Substitutions in a minibinder against Yersinia pestis ribosomal RNA large subunit methyltransferase H

The binder covers a surface of Yersinia pestis ribosomal RNA large subunit methyltransferase H where a loop rich in proline and leucine runs into a largely nonpolar stretch of helix. Aromatic and charged side chains border this patch. The structures and binding outcomes described here are computational estimates, and none has been measured.

Target sequence: MKLQLVAVGTKMPDWVQTGFIEYLRRFPKDMPFELAEIPAGKRGKNADIKRILEKEGELMLAAVGKNNRIVTLDIPGTPWETPQLAQQLERWKQDGRDVSLLIGGPEGLAPACKAAAEQSWSLSPLTLPHPLVRVLVAESLYRAWSITTNHPYHRE

Starting sequence of the 64-residue helical binder: NREEKEQVIRMLRRFVRNYKRDAAHYSEEQFRKMIRGIGKEMGEVQDPEFGEEVLRELLEELER

The two are predicted to dock like this:
Amino acid sequence: MKLQLVAVGTKMPDWVQTGFIEYLRRFPKDMPFELAEIPAGKRGKNADIKRILEKEGELMLAAVGKNNRIVTLDIPGTPWETPQLAQQLERWKQDGRDVSLLIGGPEGLAPACKAAAEQSWSLSPLTLPHPLVRVLVAESLYRAWSITTNHPYHRE
Amino acid sequence: NREEKEQVIRMLRRFVRNYKRDAAHYSEEQFRKMIRGIGKEMGEVQDPEFGEEVLRELLEELER
Repeated sequence: MKLQLVAVGTKMPDWVQTGFIEYLRRFPKDMPFELAEIPAGKRGKNADIKRILEKEGELMLAAVGKNNRIVTLDIPGTPWETPQLAQQLERWKQDGRDVSLLIGGPEGLAPACKAAAEQSWSLSPLTLPHPLVRVLVAESLYRAWSITTNHPYHRE
Repeated sequence: NREEKEQVIRMLRRFVRNYKRDAAHYSEEQFRKMIRGIGKEMGEVQDPEFGEEVLRELLEELER
């Protein structure tokens, strides 16, 4: 089973990139973790946010692998703590489909992305900085994986 | 609300703790840069006082 993180944004601060790459490197070969970056629309003074959001959503859905399970990251979603996320990871492995996790830009996800999702995960009760979300998702999934395999990482 | 902010702080402290344990090849300066970045971004998204609280909490976690 492959995990695919589909995230809006291609220009991340060094501290985001460093943190994310560290966890990406740790994922096991039998559960590869891949990143698909979606170009963020330009939010200039007169930007049409609705149109930008729709375009970002189109590109995100186009990047989703064929027949992948779609999971969105969204505050109204289910707040999976580490044990619940580990249970979800086991469900996904048993289902056998690859999994695409969708992270929108600053204004969130397009309605089309939300409508396509089978599940929605709430990482935080508060809006987090957009670049931080991808790092926290990667760490959270790695920690959940470590529970499913009894790897020492999860003992914190 | 205060409860939600406390949840976020606990989550971020856990992240820093786990990352510090496993990223031995990173310098203390790199960790401090990451923490300052997180605090700055949180202040911009939520409010400056919370951003400063996040910075303080994460630096404390790093120094344990």

Each variant is compared with the parent sequence, the best design up to that point. All substitutions are in the binder.

The first variant changes phenylalanine 15 to tryptophan, asparagine 18 to glutamate, tyrosine 26 to arginine and phenylalanine 50 to serine. In binder helix 1, Phe15 rests on target Val135, Leu136 and Glu139, and Asn18 hydrogen-bonds to that glutamate. Binder Tyr26, in the following loop, bonds to the target Thr18 backbone, while Phe50 in helix 3 grazes target Leu126. The variant is predicted to bind far less avidly than the parent sequence. The tryptophan reaches target Gly19 and Tyr23 and the arginine pairs with target Glu22, but position 18 loses its hydrogen bond. An acid near target Glu139 may be unfavorable, and losing Phe50 may loosen the binder's fold.

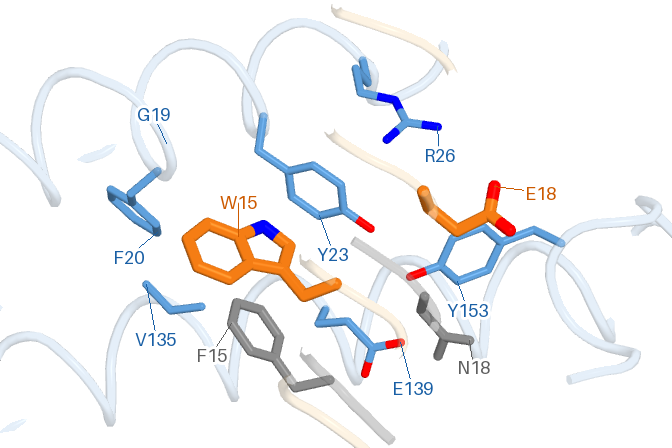
Phenylalanine 15 to tryptophan and asparagine 18 to glutamate near target Tyr23, Val135 and Glu139, with old side chains gray, new ones orange and target residues blue. In every panel, a dashed line is a polar contact in that particular model; some don't hold up in repeat predictions, and the text doesn't count them.

The next variant combines glutamine 7 to lysine, alanine 23 to glutamine, histidine 25 to tyrosine and glutamine 46 to lysine. Binder Gln7 touches target Pro125, and the two loop residues skim target Arg26 and Glu22. Gln46, in binder helix 2, meets target Leu126 and bonds to the Thr127 backbone. Against the target, the set makes for a worse predicted binder. Both lysines keep the packing, but the backbone bond and the faint loop contacts disappear. No single loss can be assigned the blame.

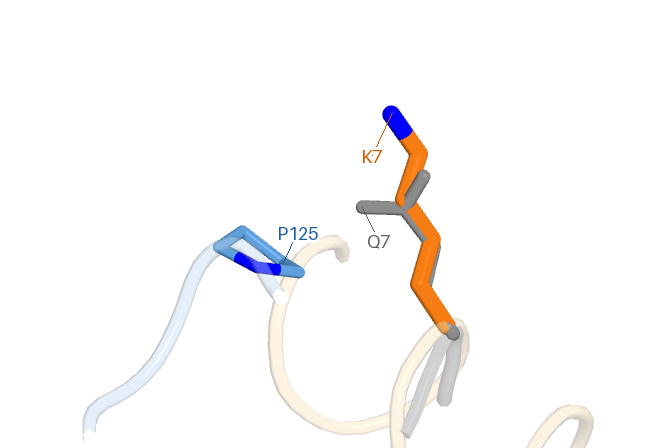
Glutamine 7 to lysine beside target Pro125.

Arginine 14 to methionine, arginine 17 to leucine, asparagine 18 to isoleucine and tyrosine 26 to aspartate replace residues that contact target Arg143, Glu156 (faintly), Glu139 and Thr18, respectively. The prediction is a far poorer binder than the parent sequence. The methionine lies against target Glu139 and the isoleucine against target Tyr23, but two hydrogen bonds vanish and helix 1 loses contact with target Pro125. Nonpolar side chains may suit this charged edge poorly.

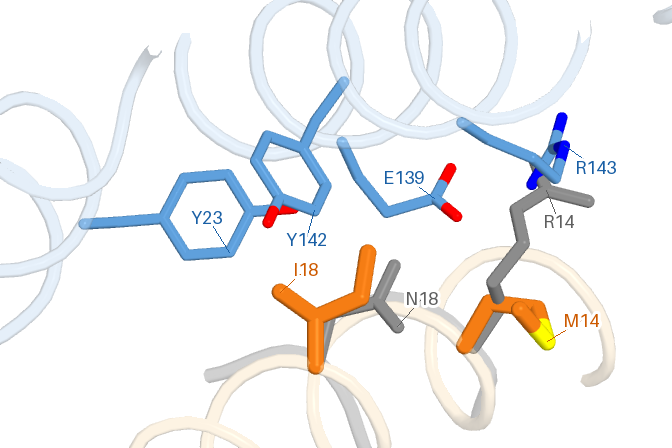
Asparagine 18 to isoleucine and arginine 14 to methionine near target Tyr23, Glu139 and Arg143, with the old binder laid onto the new pose.

Phenylalanine 15 to leucine and glutamate 41 to serine alter the ring over target Val135, Leu136 and Glu139 and a helix 2 residue on target Pro129. The pair is computed to be about affinity-neutral. Both new residues keep these partners, suggesting that position 15 can do its nonpolar packing without a ring.

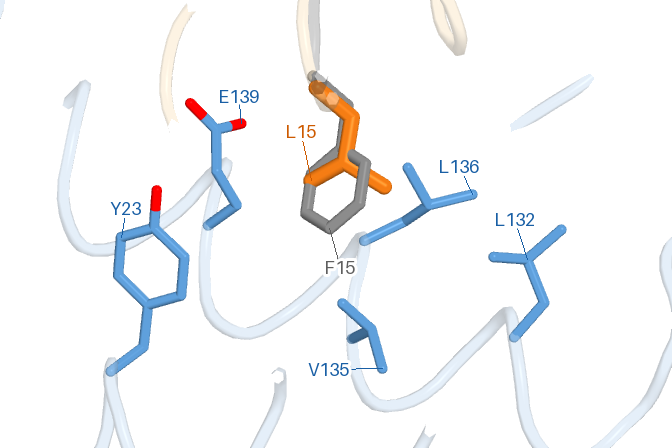
Phenylalanine 15 to leucine among target Leu132, Val135, Leu136 and Glu139.

Another variant carries glutamine 7 to alanine, methionine 11 to isoleucine, asparagine 18 to threonine and alanine 23 to glutamate. Binder Met11 reaches from helix 1 to target Leu123, Leu128 and Leu136, while the others lie by target Pro125, Glu139 and Arg26. With these in place, the target is expected to be engaged worse than by the parent sequence. The threonine bonds to target Arg143 instead of Glu139, and the isoleucine makes only glancing contacts. Either change could contribute.

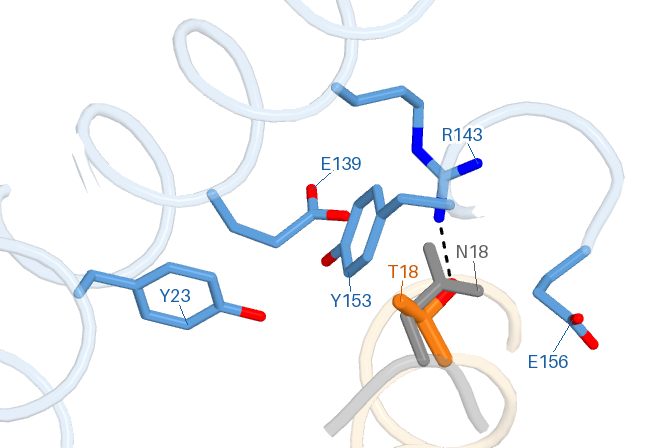
Asparagine 18 to threonine near target Glu139, Arg143 and Tyr153.

Methionine 11 to phenylalanine and glutamine 46 to tyrosine replace the residues on those three target leucines and on target Leu126 and Thr127. This variant is predicted to bind much less avidly than the parent sequence. It has no reliable modelled placement, so crowding by the rings is only a conjecture.

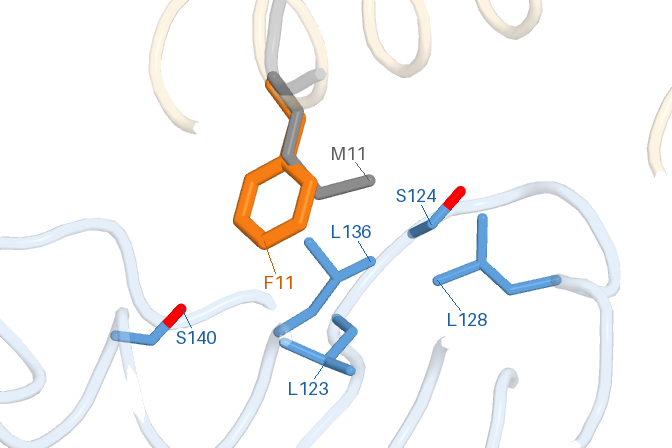
Methionine 11 to phenylalanine near target Leu123, Leu128 and Leu136.

Around the end of helix 1, tyrosine 19 to asparagine accompanies aspartate 22 to tryptophan, histidine 25 to asparagine and tyrosine 26 to tryptophan. Binder Tyr19 covers target Gly19, Glu22 and Tyr23, binder Asp22 forms a salt bridge with target Arg26, and the loop pair lies by target Glu22 and Thr18. Together they make for a far worse predicted binder. The bound arrangement is too uncertain for contacts to explain why.

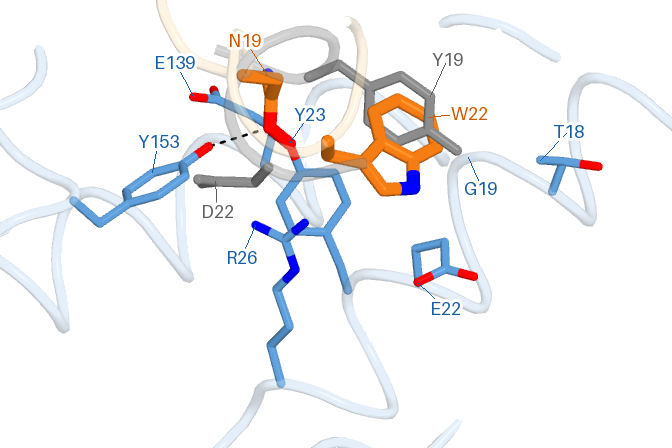
Aspartate 22 to tryptophan and tyrosine 19 to asparagine near target Gly19, Glu22, Tyr23 and Arg26.

Glycine 37 to serine changes a helix 2 residue that brushes target Trp15. The prediction is a better binder than the parent sequence, and the substitution is carried forward. The serine also touches the ring only lightly, and two hydrogen bonds are lost elsewhere, so the contacts do not explain the gain. Replacing a flexible glycine may steady the helix.

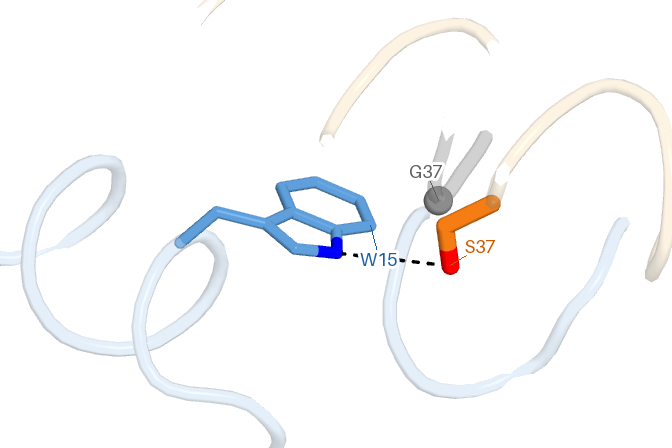
Glycine 37 to serine beside target Trp15.

Arginine 14 to proline, phenylalanine 15 to histidine, isoleucine 38 to proline and glutamine 46 to glutamate span both contacting helices. Binder Ile38 sits against target Trp15 and Leu132, and the others adjoin target Arg143, Val135 and Leu126, respectively. The set is computed to be strongly affinity-reducing. No dependable complex emerges, plausibly because proline interrupts the backbone hydrogen bonding of each helix.

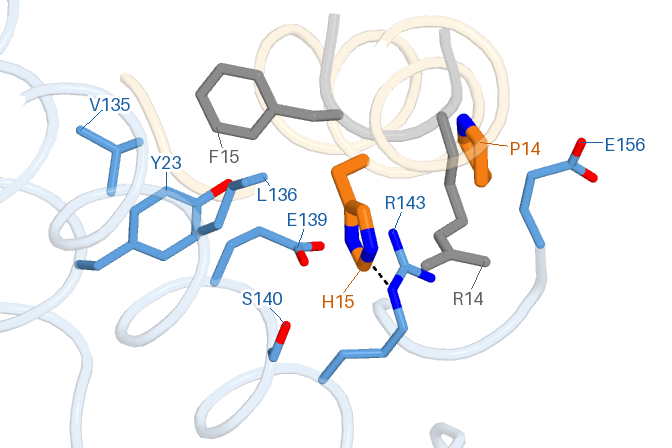
Phenylalanine 15 to histidine and arginine 14 to proline near target Val135, Leu136 and Arg143.

Next come arginine 14 to tryptophan, tyrosine 26 to histidine, methionine 34 to tyrosine and serine 37 to glutamate. The first two positions lie by target Arg143 and Thr18, and the helix 2 pair by target Trp15. With these in place, modelled engagement is worse than with the parent sequence. All four new side chains pack against those same partners, but binder Arg17 loses a salt bridge to target Glu156, which may offset the added contact.

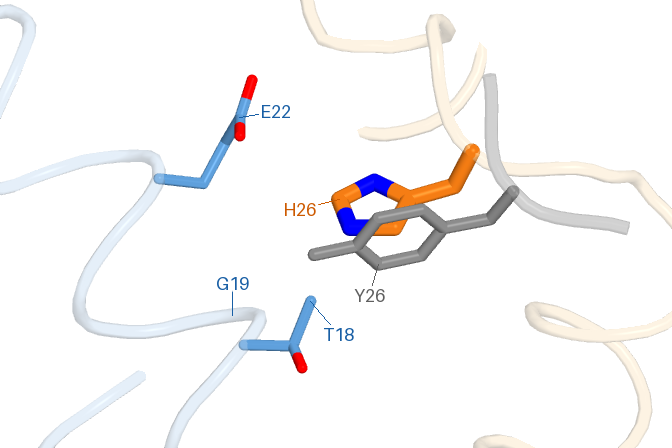
Tyrosine 26 to histidine near target Thr18, Gly19 and Glu22.

Glutamine 7 to glutamate and glutamate 41 to methionine change residues resting on target Pro125 and Pro129. The variant is predicted to bind more avidly than the parent sequence, and both substitutions are kept. Binder Met41 spans target Pro129 and Pro131, while binder Glu7 retains its proline contact but approaches the like charge of target Glu81. A flexible nonpolar chain on two proline rings is the likelier source of the gain, although it is not tested alone.

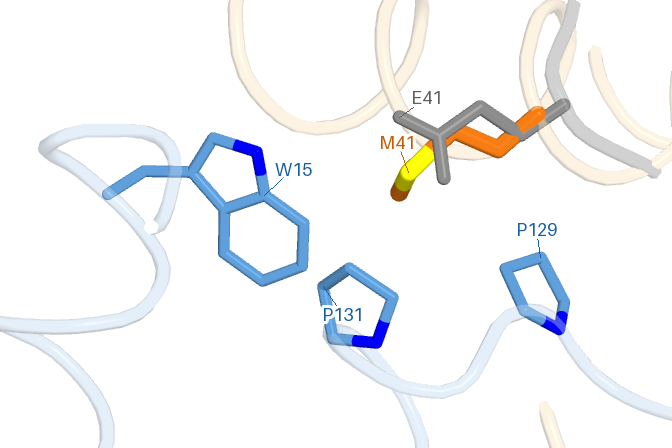
Glutamate 41 to methionine near target Trp15, Pro129 and Pro131.

Glutamate 4 to lysine is combined with methionine 11 to leucine, tyrosine 19 to phenylalanine and alanine 23 to methionine. Binder Glu4 touches target Pro125 and Leu126, binder Met11 meets target Leu128 and Leu136, and binder Tyr19 covers target Gly19 and Tyr23. The alanine has no lasting contact. The four make for a better predicted binder and enter the parent sequence. Binder Met23 now lies across target Glu22, Tyr23 and Arg26, and binder Arg14 gains a salt bridge to target Glu81. Positions 4 and 19 keep their partners, while the leucine makes only light contact. The new loop packing may drive the gain, but its share is not isolated.

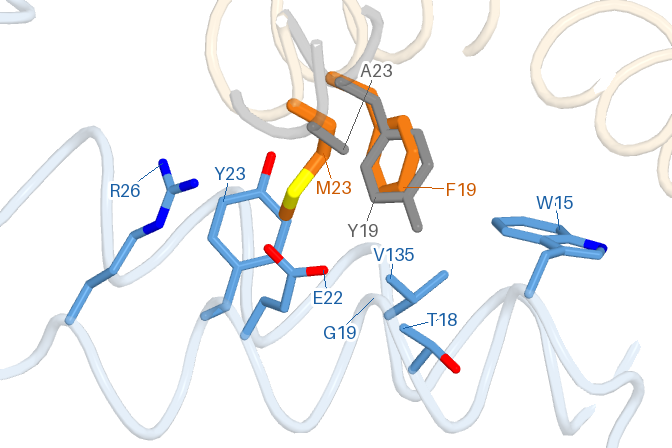
Tyrosine 19 to phenylalanine and alanine 23 to methionine near target Gly19, Glu22, Tyr23 and Arg26.

Tyrosine 26 to leucine replaces a loop residue that now hydrogen-bonds to target Glu22. The binder is expected to be on par with the parent sequence, which is retained. The leucine finds no stable partner and binder His25 also loses its bond to that glutamate, suggesting that these bonds add little.

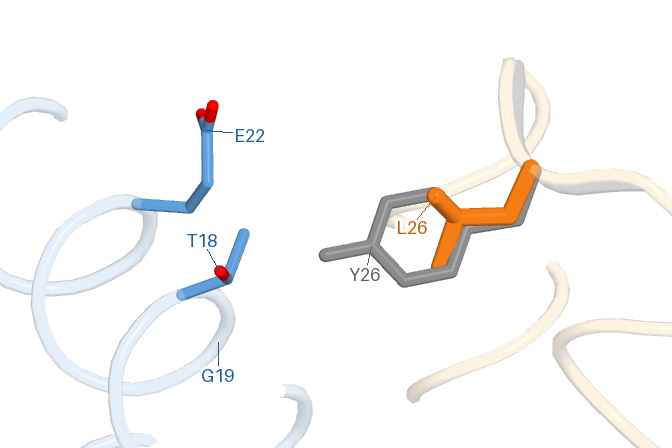
Tyrosine 26 to leucine near target Thr18 and Glu22.

In helix 2, methionine 34 to glycine and glutamine 46 to leucine alter the contacts with target Trp15 and with target Leu126 and Thr127. The pair is computed to be roughly affinity-neutral and is not kept. The glycine scarcely reaches the tryptophan, and the leucine stays on target Leu126 without the backbone bond. That bond therefore appears dispensable, and its loss is a doubtful explanation for the earlier variant with lysine here.

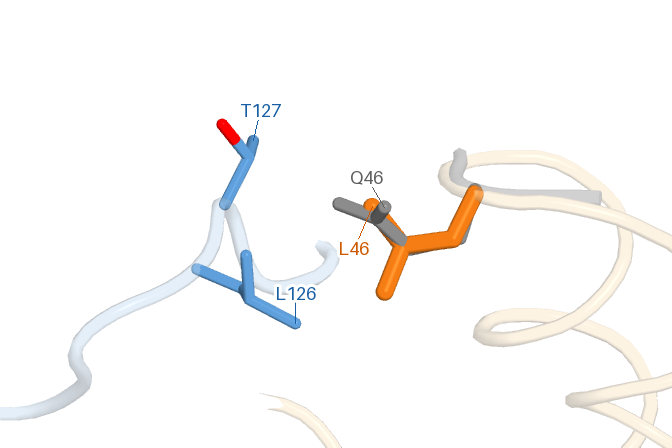
Glutamine 46 to leucine beside target Leu126 and Thr127.

Tyrosine 26 to lysine again replaces the loop residue bonded to target Glu22. With lysine in place, the target is predicted to be engaged about as well as by the parent sequence, which stands. A salt bridge replaces the hydrogen bond, perhaps gaining little because water competes for charged groups at the rim of an interface.

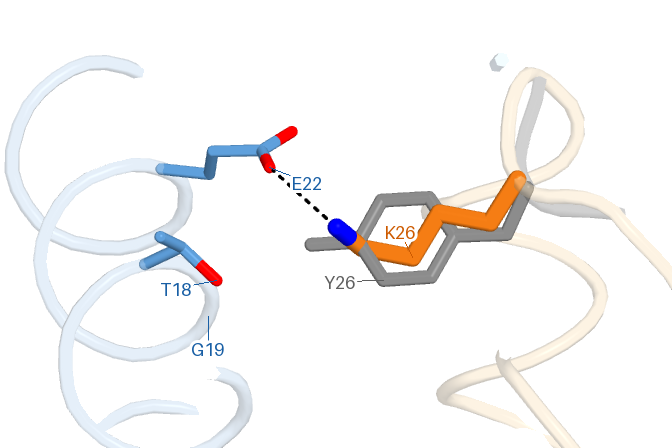
Tyrosine 26 to lysine near target Thr18 and Glu22.

Aspartate 22 to serine comes with methionine 23 to glycine, tyrosine 26 to serine and methionine 41 to phenylalanine. The first three positions together contact target Glu22, Tyr23 and Arg26, while binder Met41 covers target Pro13, Pro129 and Pro131. The variant is predicted to bind far less avidly than the parent sequence. The binder shifts, the glycine only grazes target Arg26, and the phenylalanine settles on target Thr127, Leu128 and Pro129. Lost loop packing and a rigid ring at position 41 may both contribute.

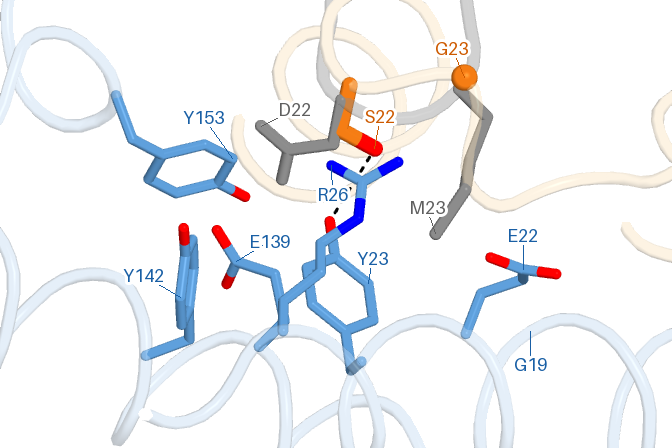
Aspartate 22 to serine and methionine 23 to glycine near target Glu22, Tyr23 and Arg26.

Methionine 23 to glutamine and isoleucine 38 to glycine replace the side chains on target Glu22, Tyr23 and Arg26 and on target Trp15 and Leu132. They make for a worse predicted binder. The glutamine hydrogen-bonds to target Glu22 but gives up the other two partners, and the glycine hardly reaches target Leu132. Reduced nonpolar contact at either site is a plausible cause.

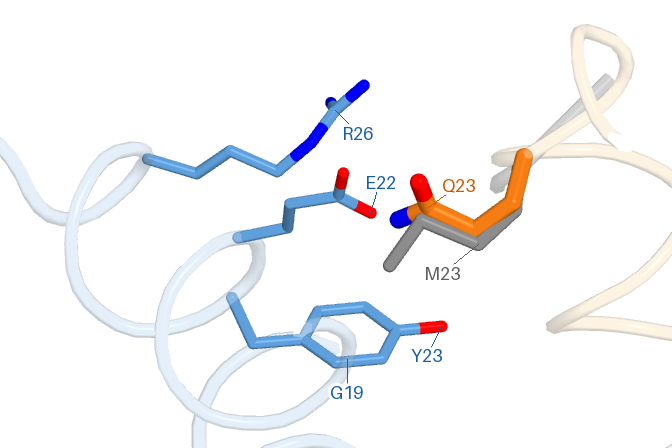
Methionine 23 to glutamine near target Glu22, Tyr23 and Arg26.

The best design overall carries glutamate 4 to lysine, glutamine 7 to glutamate, methionine 11 to leucine, tyrosine 19 to phenylalanine, alanine 23 to methionine, glycine 37 to serine and glutamate 41 to methionine. It is predicted to bind far better than the starting design, with a confidently modelled interface.

Final sequence: NREKKEEVIRLLRRFVRNFKRDMAHYSEEQFRKMIRSIGKMMGEVQDPEFGEEVLRELLEELER

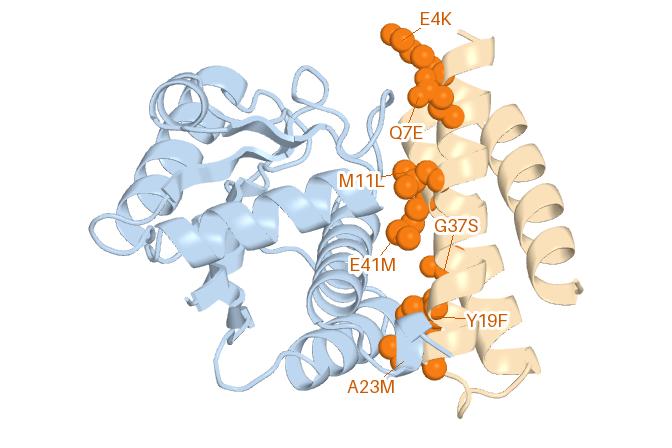
The whole final complex, with the target pale blue, the binder pale orange and side chains that differ from the start as orange spheres.

The predictions favor a broad nonpolar face on two helices and the loop between them. In binder helix 1, Val8 covers target Pro125 and Leu126, phenylalanine or leucine at 15 covers target Val135 and Leu136, and an aromatic ring at 19 lies over target Gly19 and Tyr23. In binder helix 2, Ser37 and Ile38 meet target Trp15, while Met41, Met42 and Val45 gather around target Pro129. At the charged edge, the favored design has binder Met23 across target Glu22, Tyr23 and Arg26, and keeps binder Asn18 and Asp22 for hydrogen bonds to target Glu139 and Tyr23. Of the retained substitutions, only serine 37 is shown to help on its own.

Binder position 26 tolerates leucine or lysine, and positions 34 and 46 also allow some change. The predictions disfavor variants that put proline in the contacting helices, replace Asn18, strip the side chains from 23 or 38, or add bulky rings at 11, 22 or 41, although each of these cautions rests on substitutions made in combination.